# Mutations in a minibinder against a BON domain-containing protein

The binder covered a helical face of a BON domain-containing protein from Chloroflexota, along with a neighboring strand edge and a loop near the N-terminus. This surface was largely nonpolar, with scattered amide and acidic side chains. All structures and binding outcomes described here were computed, and none was measured.

Target sequence: MMSLPSKLPIPFDRPAAYQIRVQGRIDPSMSDLLGGMIISQVTIETGPPVTTLEGELRDQAALAGVLNSLYELHLPVLSVTCLEI

Starting binder, 94 residues: SIIPVTITLDGDIATINIDGEDFVFTIKKRYRSDPDILALQIERDGDYYNVFLVRKPGSDTKYRIFILKDTILAPMEAEKDGNVYSADVDVPNN

Structure prediction before any mutation:
């Protein structure tokens, strides 16, 4: 079985699953406004909360739209990870 | 500090000037399923980046641009003039 390099680009013209980590709190009811991604809060012993968005996004425009919405909400994006193998 | 950044798109070449130094990338893919969003995949020396150019509502020239490398996202606010997008980026560095 071939192994994939860690530098492979994010899938460009097809659906892919993503994990987006954000500094702050997001009400889970906002899922529809954030691309239908599932919203969960990471438990942190101290410091500001971290929210994880996970889910499939249709294409790169959908990903850019979610990122733009987070920026509009003034929620710093900590990481964007493509979950595909 | 405030660092001037420009992104120039010319054919299959994206040139990103950071504080006067040019970095030249090959545009590998373009995607525009939303008329207000241009998504690019660019490459230099085997390193791949995603660039999202999001046009602000009601403006022909104001953009929010995201550059994604691996898991790290860099946002910036830019003004478009022709094929050049210009931004001033606040970078907390030494």
């Amino acid at each position: 079985m071939m192994s994939l390099p860690s530098k492979l680009p994010i899938p460009f013209d097809r659906p892919a699953a993503y994990q987006i980590r954000v500094q702050g709190r997001i009400d889970p009811s906002m899922s529809d406004l954030l691309g239908g991604m599932i919203i969960s809060q990471v438990t942190i012993e101290t410091g500001p909360p971290v929210t994880t968005l996970e889910g499939e996004l249709r294409d790169q425009a959908a990903l850019a739209g979610v990122l733009n919405s987070l920026y509009e909400l003034h929620l710093p994006v900590l990481s964007v990870t493509c979950l595909e193998i | 500090s405030i660092i001037p950044v420009t992104i120039t798109l010319d054919g299959d070449i994206a040139t990103i000037n950071i504080d006067g130094e040019d970095f030249v990338f090959t545009i590998k893919k373009r995607y525009r399923s939303d008329p207000d969003i241009l998504a690019l995949q660019i490459e230099r020396d085997g390193d791949y980046y995603n660039v999202f150019l999001v046009r602000k509502p009601g403006s022909d020239t104001k953009y929010r641009i995201f550059i994604l490398k691996d898991t790290i996202l860099a946002p910036m606010e830019a003004e478009k003039d022709g094929n050049v997008y210009s931004a001033d980026v606040d970078v907390p560095n030494n």

At the start, binder Phe52 and Phe66 lay against the target helix around Leu67, several binder side chains surrounded target Phe12, and binder Thr71 formed a backbone hydrogen bond with target Val80. All mutations below were in the binder.

## 1. K29R+Y31Q+P57K

K29R+Y31Q+P57K was predicted to favor binding relative to the starting design. Binder Tyr31 had hydrogen-bonded to target Asp59, whereas Gln31 bonded to the backbone of target Gln60 and Ala61 and still touched Phe12. A flexible amide may suit the exposed backbone at the start of this helix, although its effect was not isolated. Binder Arg29 kept the contact with target Phe12, and position 57 had no lasting contact before or after. All three mutations were carried forward in the best design so far.

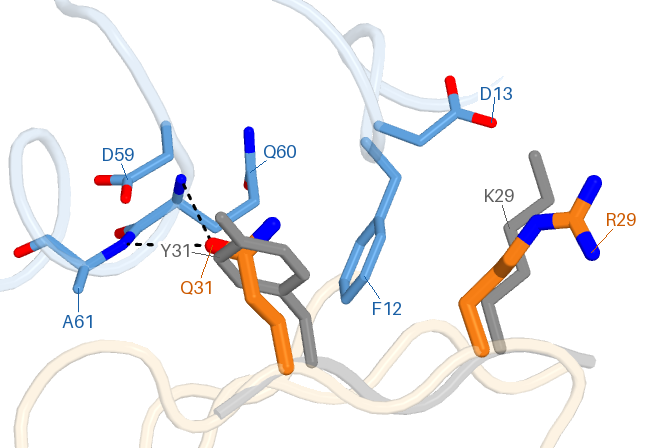
Y31Q and K29R beside target Phe12, Asp59, Gln60 and Ala61, with old side chains gray, new ones orange and target residues blue. Only one of the repeated predictions is pictured each time, with dashes for its possible hydrogen bonds; some don't hold up in repeat predictions, and the text doesn't count them.

## 2. R30I+L40P+L68N

Binding was modelled for R30I+L40P+L68N, which hurt it greatly compared with the best design so far. Binder Leu68 had rested on target Ile10 and Val80, and the variant could not be placed reliably. A polar group on that patch, or a strand distorted by proline, could have been responsible.

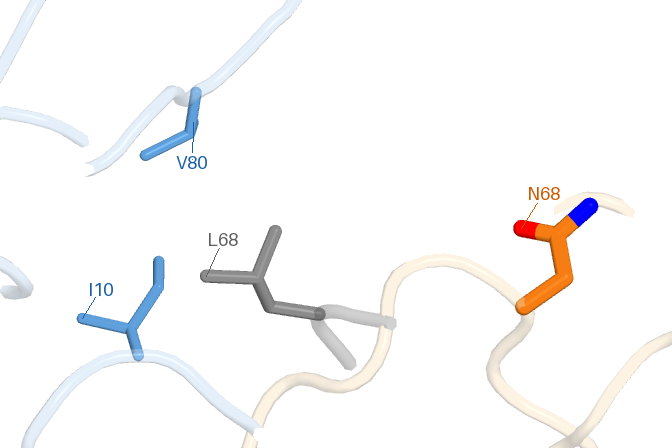
L68N, superimposed on the earlier design's pose, with target Ile10 and Val80.

## 3. R30S+I37F+Y48P

R30S+I37F+Y48P sharply lowered predicted affinity. Binder Phe37 touched target Ala61 and Ala64 as isoleucine had, while Pro48 kept target Pro9 but lost Leu8. Hydrogen bonds from binder Gln31 and Ser33 also disappeared, perhaps because the bulkier ring displaced the binder from the start of the helix.

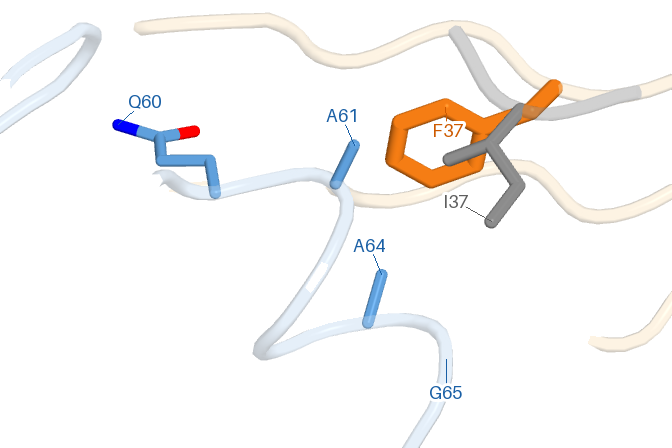
I37F with target Gln60, Ala61, Ala64 and Gly65.

## 4. R30Y+S33G+Y48I

R30Y+S33G+Y48I was computed to disfavor binding. Binder Gly33 lacked the hydroxyl that had bonded to target Asp59, and Ile48 lost tyrosine's contacts with target Leu8 and Pro9. Either loss could have mattered, while binder position 30 remained peripheral.

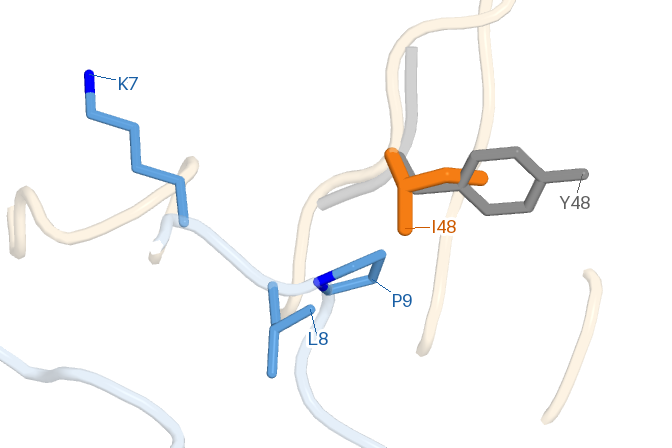
Y48I with target Lys7, Leu8 and Pro9.

## 5. R29E+R30Q+D70R

Binding was evaluated for R29E+R30Q+D70R, which hurt it severely in the prediction. Binder Glu29 still touched target Phe12 but brought a negative charge near Asp13, a likely repulsion. Next to the new Arg70, binder Thr71 lost its backbone bond to target Val80 and its packing against Val80 and Thr81.

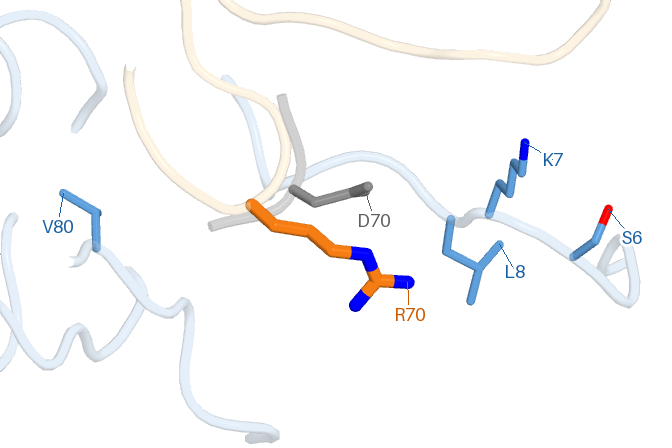
D70R with target Ser6, Lys7, Leu8 and Val80.

## 6. Q41F+T71I+L73M

Q41F+T71I+L73M greatly reduced expected affinity. Binder Phe41 retained the contacts with target Pro9 and Phe12. However, binder Ile71 lost the backbone bond to target Val80, and Met73 left target Leu67 and Val77. This edge of the binder seemed to have shifted, despite a new salt bridge between its Asp70 and target Lys7.

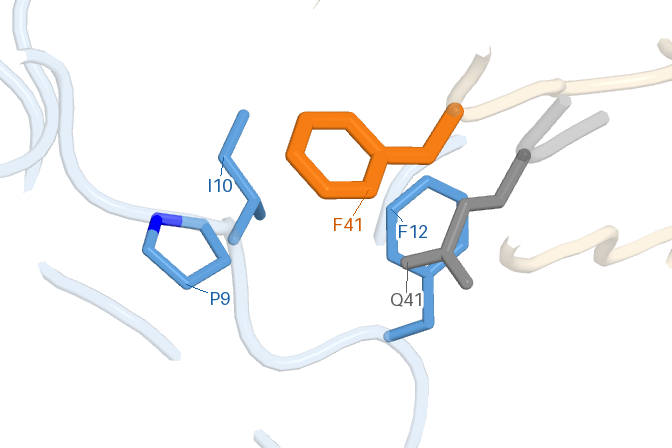
Q41F with target Pro9, Ile10 and Phe12.

## 7. R29E+A39I+L68F

R29E+A39I+L68F, within the binding region, strongly disfavored predicted binding. Binder Ile39 reached beyond target Phe12 to Gln60 and Ala61, while binder Gln31 and Ser33 lost their hydrogen bonds in that area, suggesting crowding. Binder Phe68 exchanged target Val80 for Leu63, and Glu29 stayed on target Phe12.

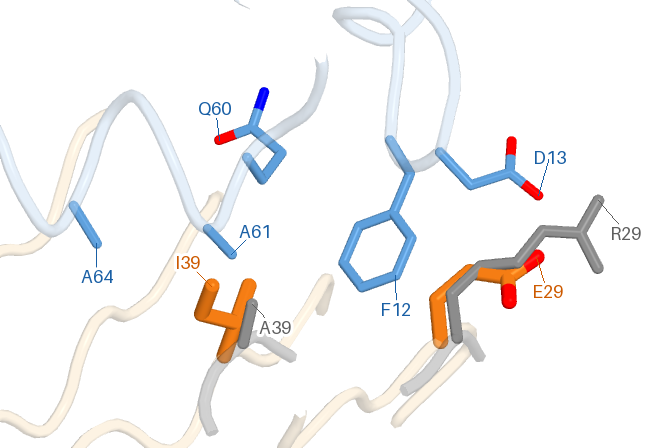
A39I and R29E with target Phe12, Asp13, Gln60 and Ala61.

## 8. L40A+Y48E+L68Q

Binding was computed for L40A+Y48E+L68Q, which hurt it. Binder Glu48 lost target Leu8 and Pro9, and Gln68 only grazed the target patch around Ile10 and Val80. Polar side chains probably covered these nonpolar surfaces poorly. Binder Ala39 and Phe52 also lost contact with target Phe12 and Leu63, respectively.

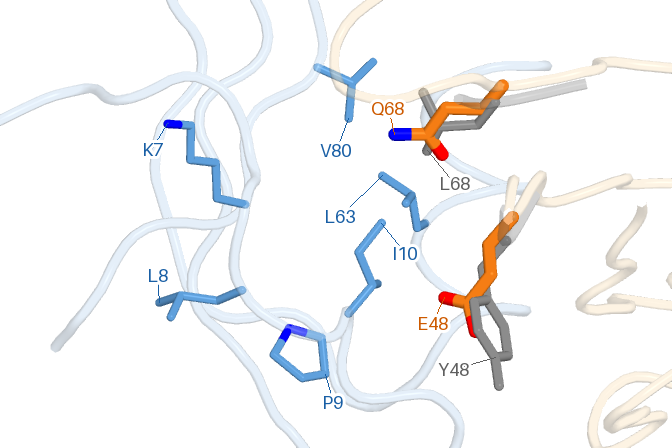
L68Q and Y48E with target Leu8, Pro9, Ile10 and Val80.

## 9. S33Y+I37H+F52Q

S33Y+I37H+F52Q lowered predicted affinity by a wide margin. No dependable bound arrangement emerged, so new contacts could not be assessed. Binder Ile37 and Phe52 had together covered target Ala61, Leu63, Ala64 and Leu67, a hydrophobic surface likely ill suited to their more polar replacements.

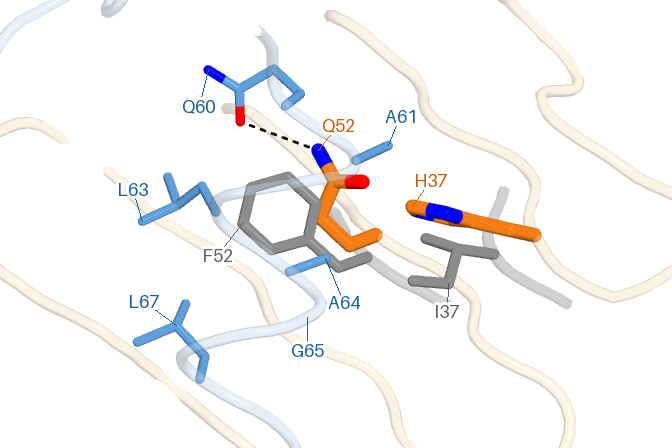
F52Q and I37H with target Gln60, Ala61, Leu63, Ala64 and Leu67.

## 10. K69R+L73A+E77M

K69R+L73A+E77M was predicted to disfavor binding. Binder Ala73 lost leucine's contacts with target Leu67 and Val77, presumably being too short, and binder Thr71 detached from target Val80. The other two mutations removed only marginal contacts.

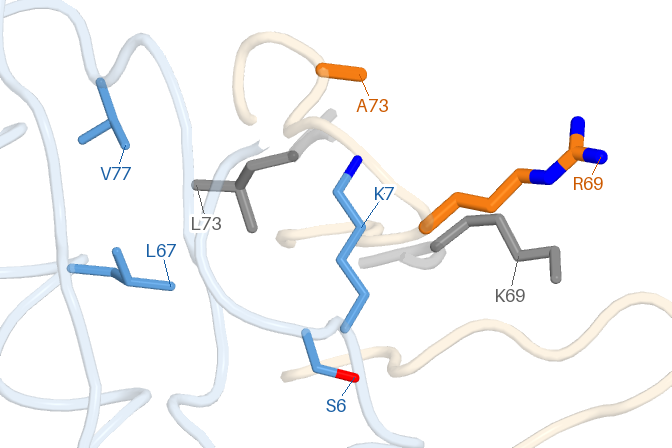
L73A and K69R with target Ser6, Lys7, Leu67 and Val77.

## 11. Q31H+S33M+R64S

Binding was modelled for Q31H+S33M+R64S, which weakened it. Binder His31 and Met33 made packing contacts but lost the hydrogen bonds to target Asp59, Gln60 and Ala61. Binder Ser64 kept the bond to target Asn68 but not the salt bridge with Glu72. These polar losses plausibly contributed, though they could not be separated.

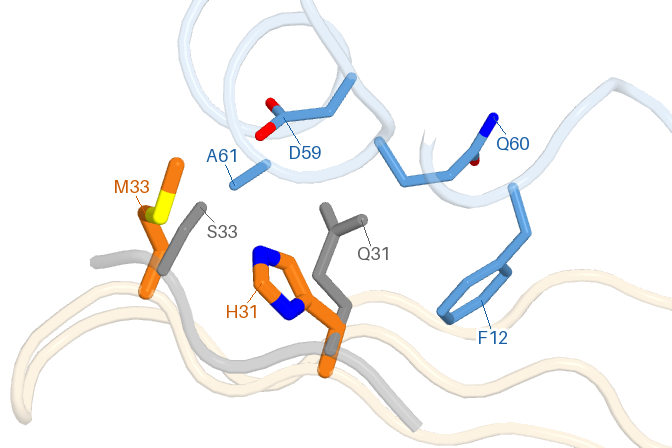
Q31H and S33M with target Phe12, Asp59, Gln60 and Ala61.

## 12. F52Y+R64L+L68E

F52Y+R64L+L68E cut computed affinity steeply. Binder Tyr52 lost target Leu63 and Leu67, and binder Leu64 could neither hydrogen-bond to target Asn68 nor pair with Glu72. Binder Glu68 placed a charge against nonpolar target Ile10, probably at a cost. Hydrogen bonds from binder Asn50 and Thr71 also vanished.

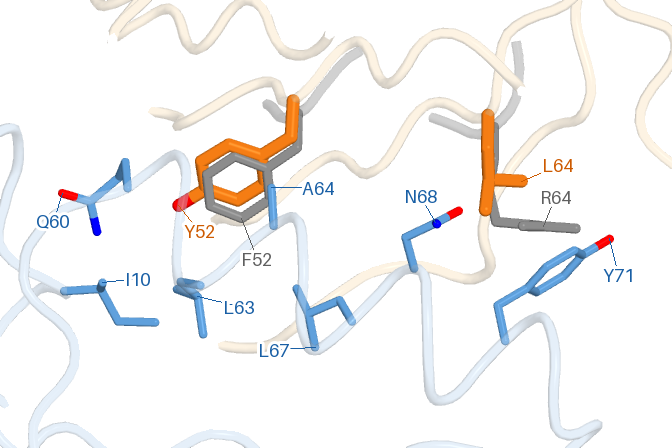
F52Y and R64L with target Gln60, Leu63, Leu67, Asn68 and Tyr71.

## 13. R30G+A39G+F66Q

R30G+A39G+F66Q heavily disfavored modelled binding, and the binder's placement became uncertain. Binder Phe66 had spanned target Leu67, Asn68 and Tyr71, and Ala39 had touched target Phe12. Removing the ring may have stripped central packing, while the glycines may have loosened the binder's strands.

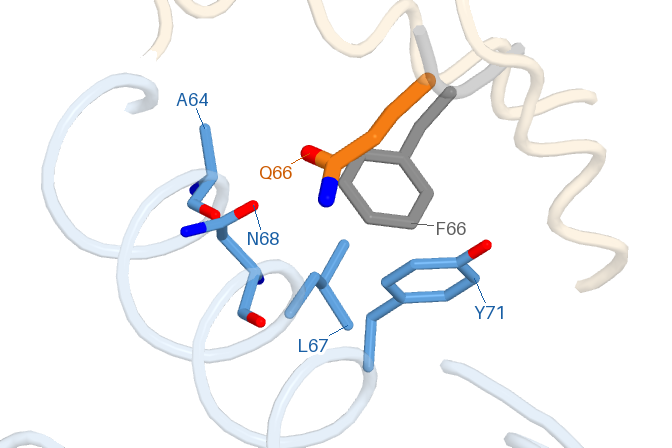
F66Q with target Ala64, Leu67, Asn68 and Tyr71.

## 14. R29K+F52K+D70H

Binding was evaluated for R29K+F52K+D70H, which was predicted to hurt it badly. No trustworthy complex was obtained. Because binder Lys29 had been accommodated in the starting design, a likelier cause was the charge replacing binder Phe52 over target Leu63 and Leu67, although D70H could have contributed.

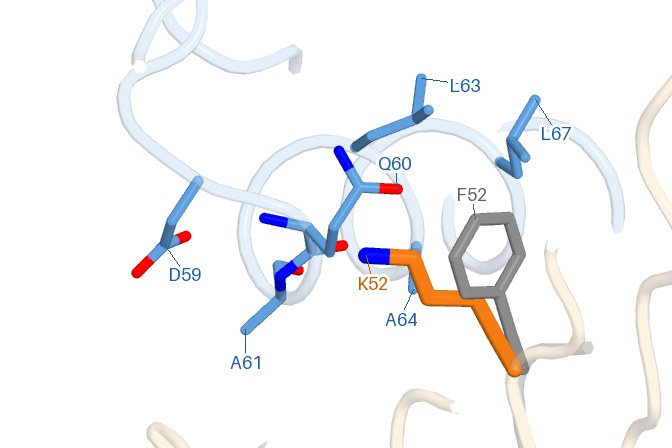
F52K, superimposed on the earlier design's pose, with target Gln60, Leu63, Ala64 and Leu67.

## 15. S33K+Y48L+T71V

S33K+Y48L+T71V lowered expected affinity. Binder Lys33 replaced serine's hydrogen bond to target Asp59 with a salt bridge, possibly offset by repulsion from target Arg58. Binder Leu48 lost target Leu8 and only brushed Pro9, while binder Val71 preserved the backbone bond to target Val80.

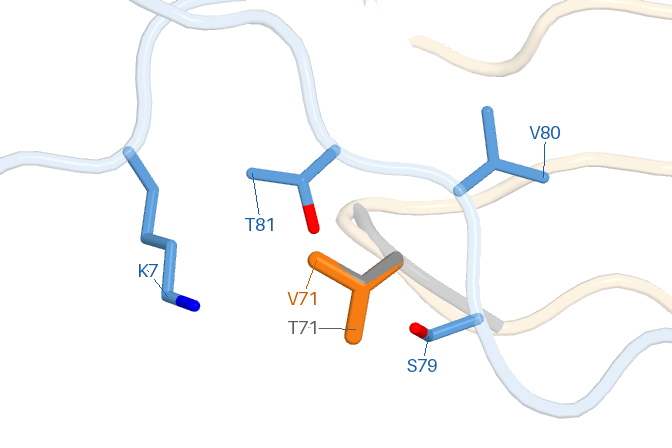
T71V with target Ser79, Val80 and Thr81.

## 16. Y48P+D70G+T71N

Y48P+D70G+T71N was computed to disfavor binding. Binder Pro48 lost target Leu8 and Pro9. Binder Asn71 kept the backbone bond but leaned on target Ser79 instead of Val80 and Thr81. Reduced packing, or a binder loop made more flexible by Gly70, may explain the decline.

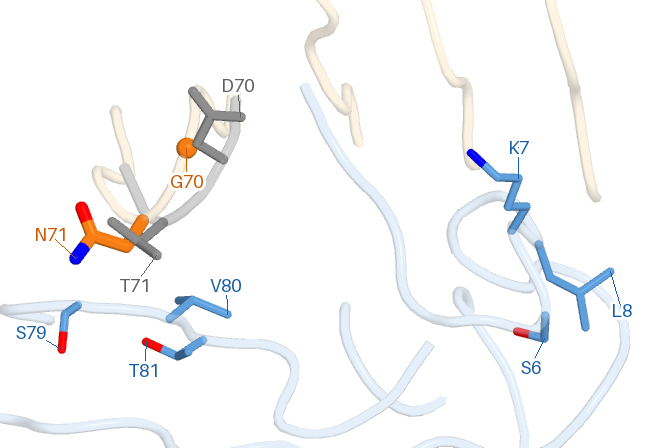
T71N and D70G with target Lys7, Ser79, Val80 and Thr81.

## 17. R30K+F52Y+R64H

Binding was modelled for R30K+F52Y+R64H, which helped it, and all three mutations were retained. Binder Tyr52 lost target Leu63 but kept Ala64 and Leu67 and added a hydrogen bond to Gln60. Binder His64 still bonded to target Asn68 and lay against Tyr71 and Glu72 without the salt bridge, while binder Lys30 remained peripheral. F52Y had also appeared in variant 12, suggesting that the accompanying mutations made the difference.

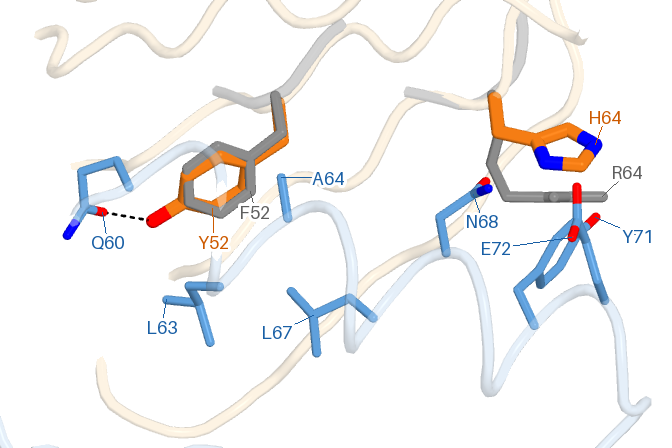
F52Y and R64H with target Gln60, Leu67, Asn68, Tyr71 and Glu72.

## Final design and target preferences

Variant 17 was the best overall, carrying K29R+R30K+Y31Q+F52Y+P57K+R64H. It was predicted to bind better than the starting design, with a confidently modelled interface.

Final sequence: SIIPVTITLDGDIATINIDGEDFVFTIKRKQRSDPDILALQIERDGDYYNVYLVRKKGSDTKYHIFILKDTILAPMEAEKDGNVYSADVDVPNN

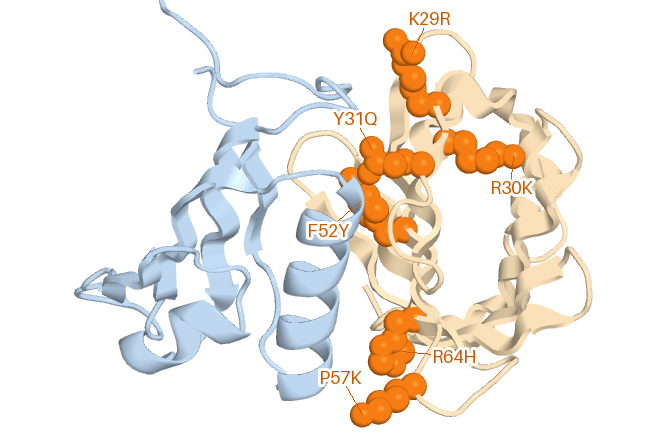
The whole final complex, with the target pale blue, the binder pale orange and side chains that differ from the start as orange spheres.

Because mutations always came in groups, preferences at single positions remained inferences. The predictions favored a hydrophobic center: aromatic rings at binder positions 52 and 66 over target Leu67, with leucines at 68 and 73 against target Val80 and Val77. They also favored the modest bulk of binder Ile37 and Ala39, against the target's helical alanines and Phe12, respectively.

Around this center, the predictions favored hydrogen bonds: binder Gln31 to the backbone of target Gln60 and Ala61, Ser33 to target Asp59, Asn50 and Tyr52 to target Gln60, His64 to target Asn68, and the Thr71 backbone to target Val80. Every variant that replaced binder Tyr48 fared worse, although it was not among the final interface contacts.

On the binder, the predictions argued against charged or amide side chains in the hydrophobic center, extra bulk at 37 or 39, an acid at 29 near target Asp13, and new prolines or glycines within the strands.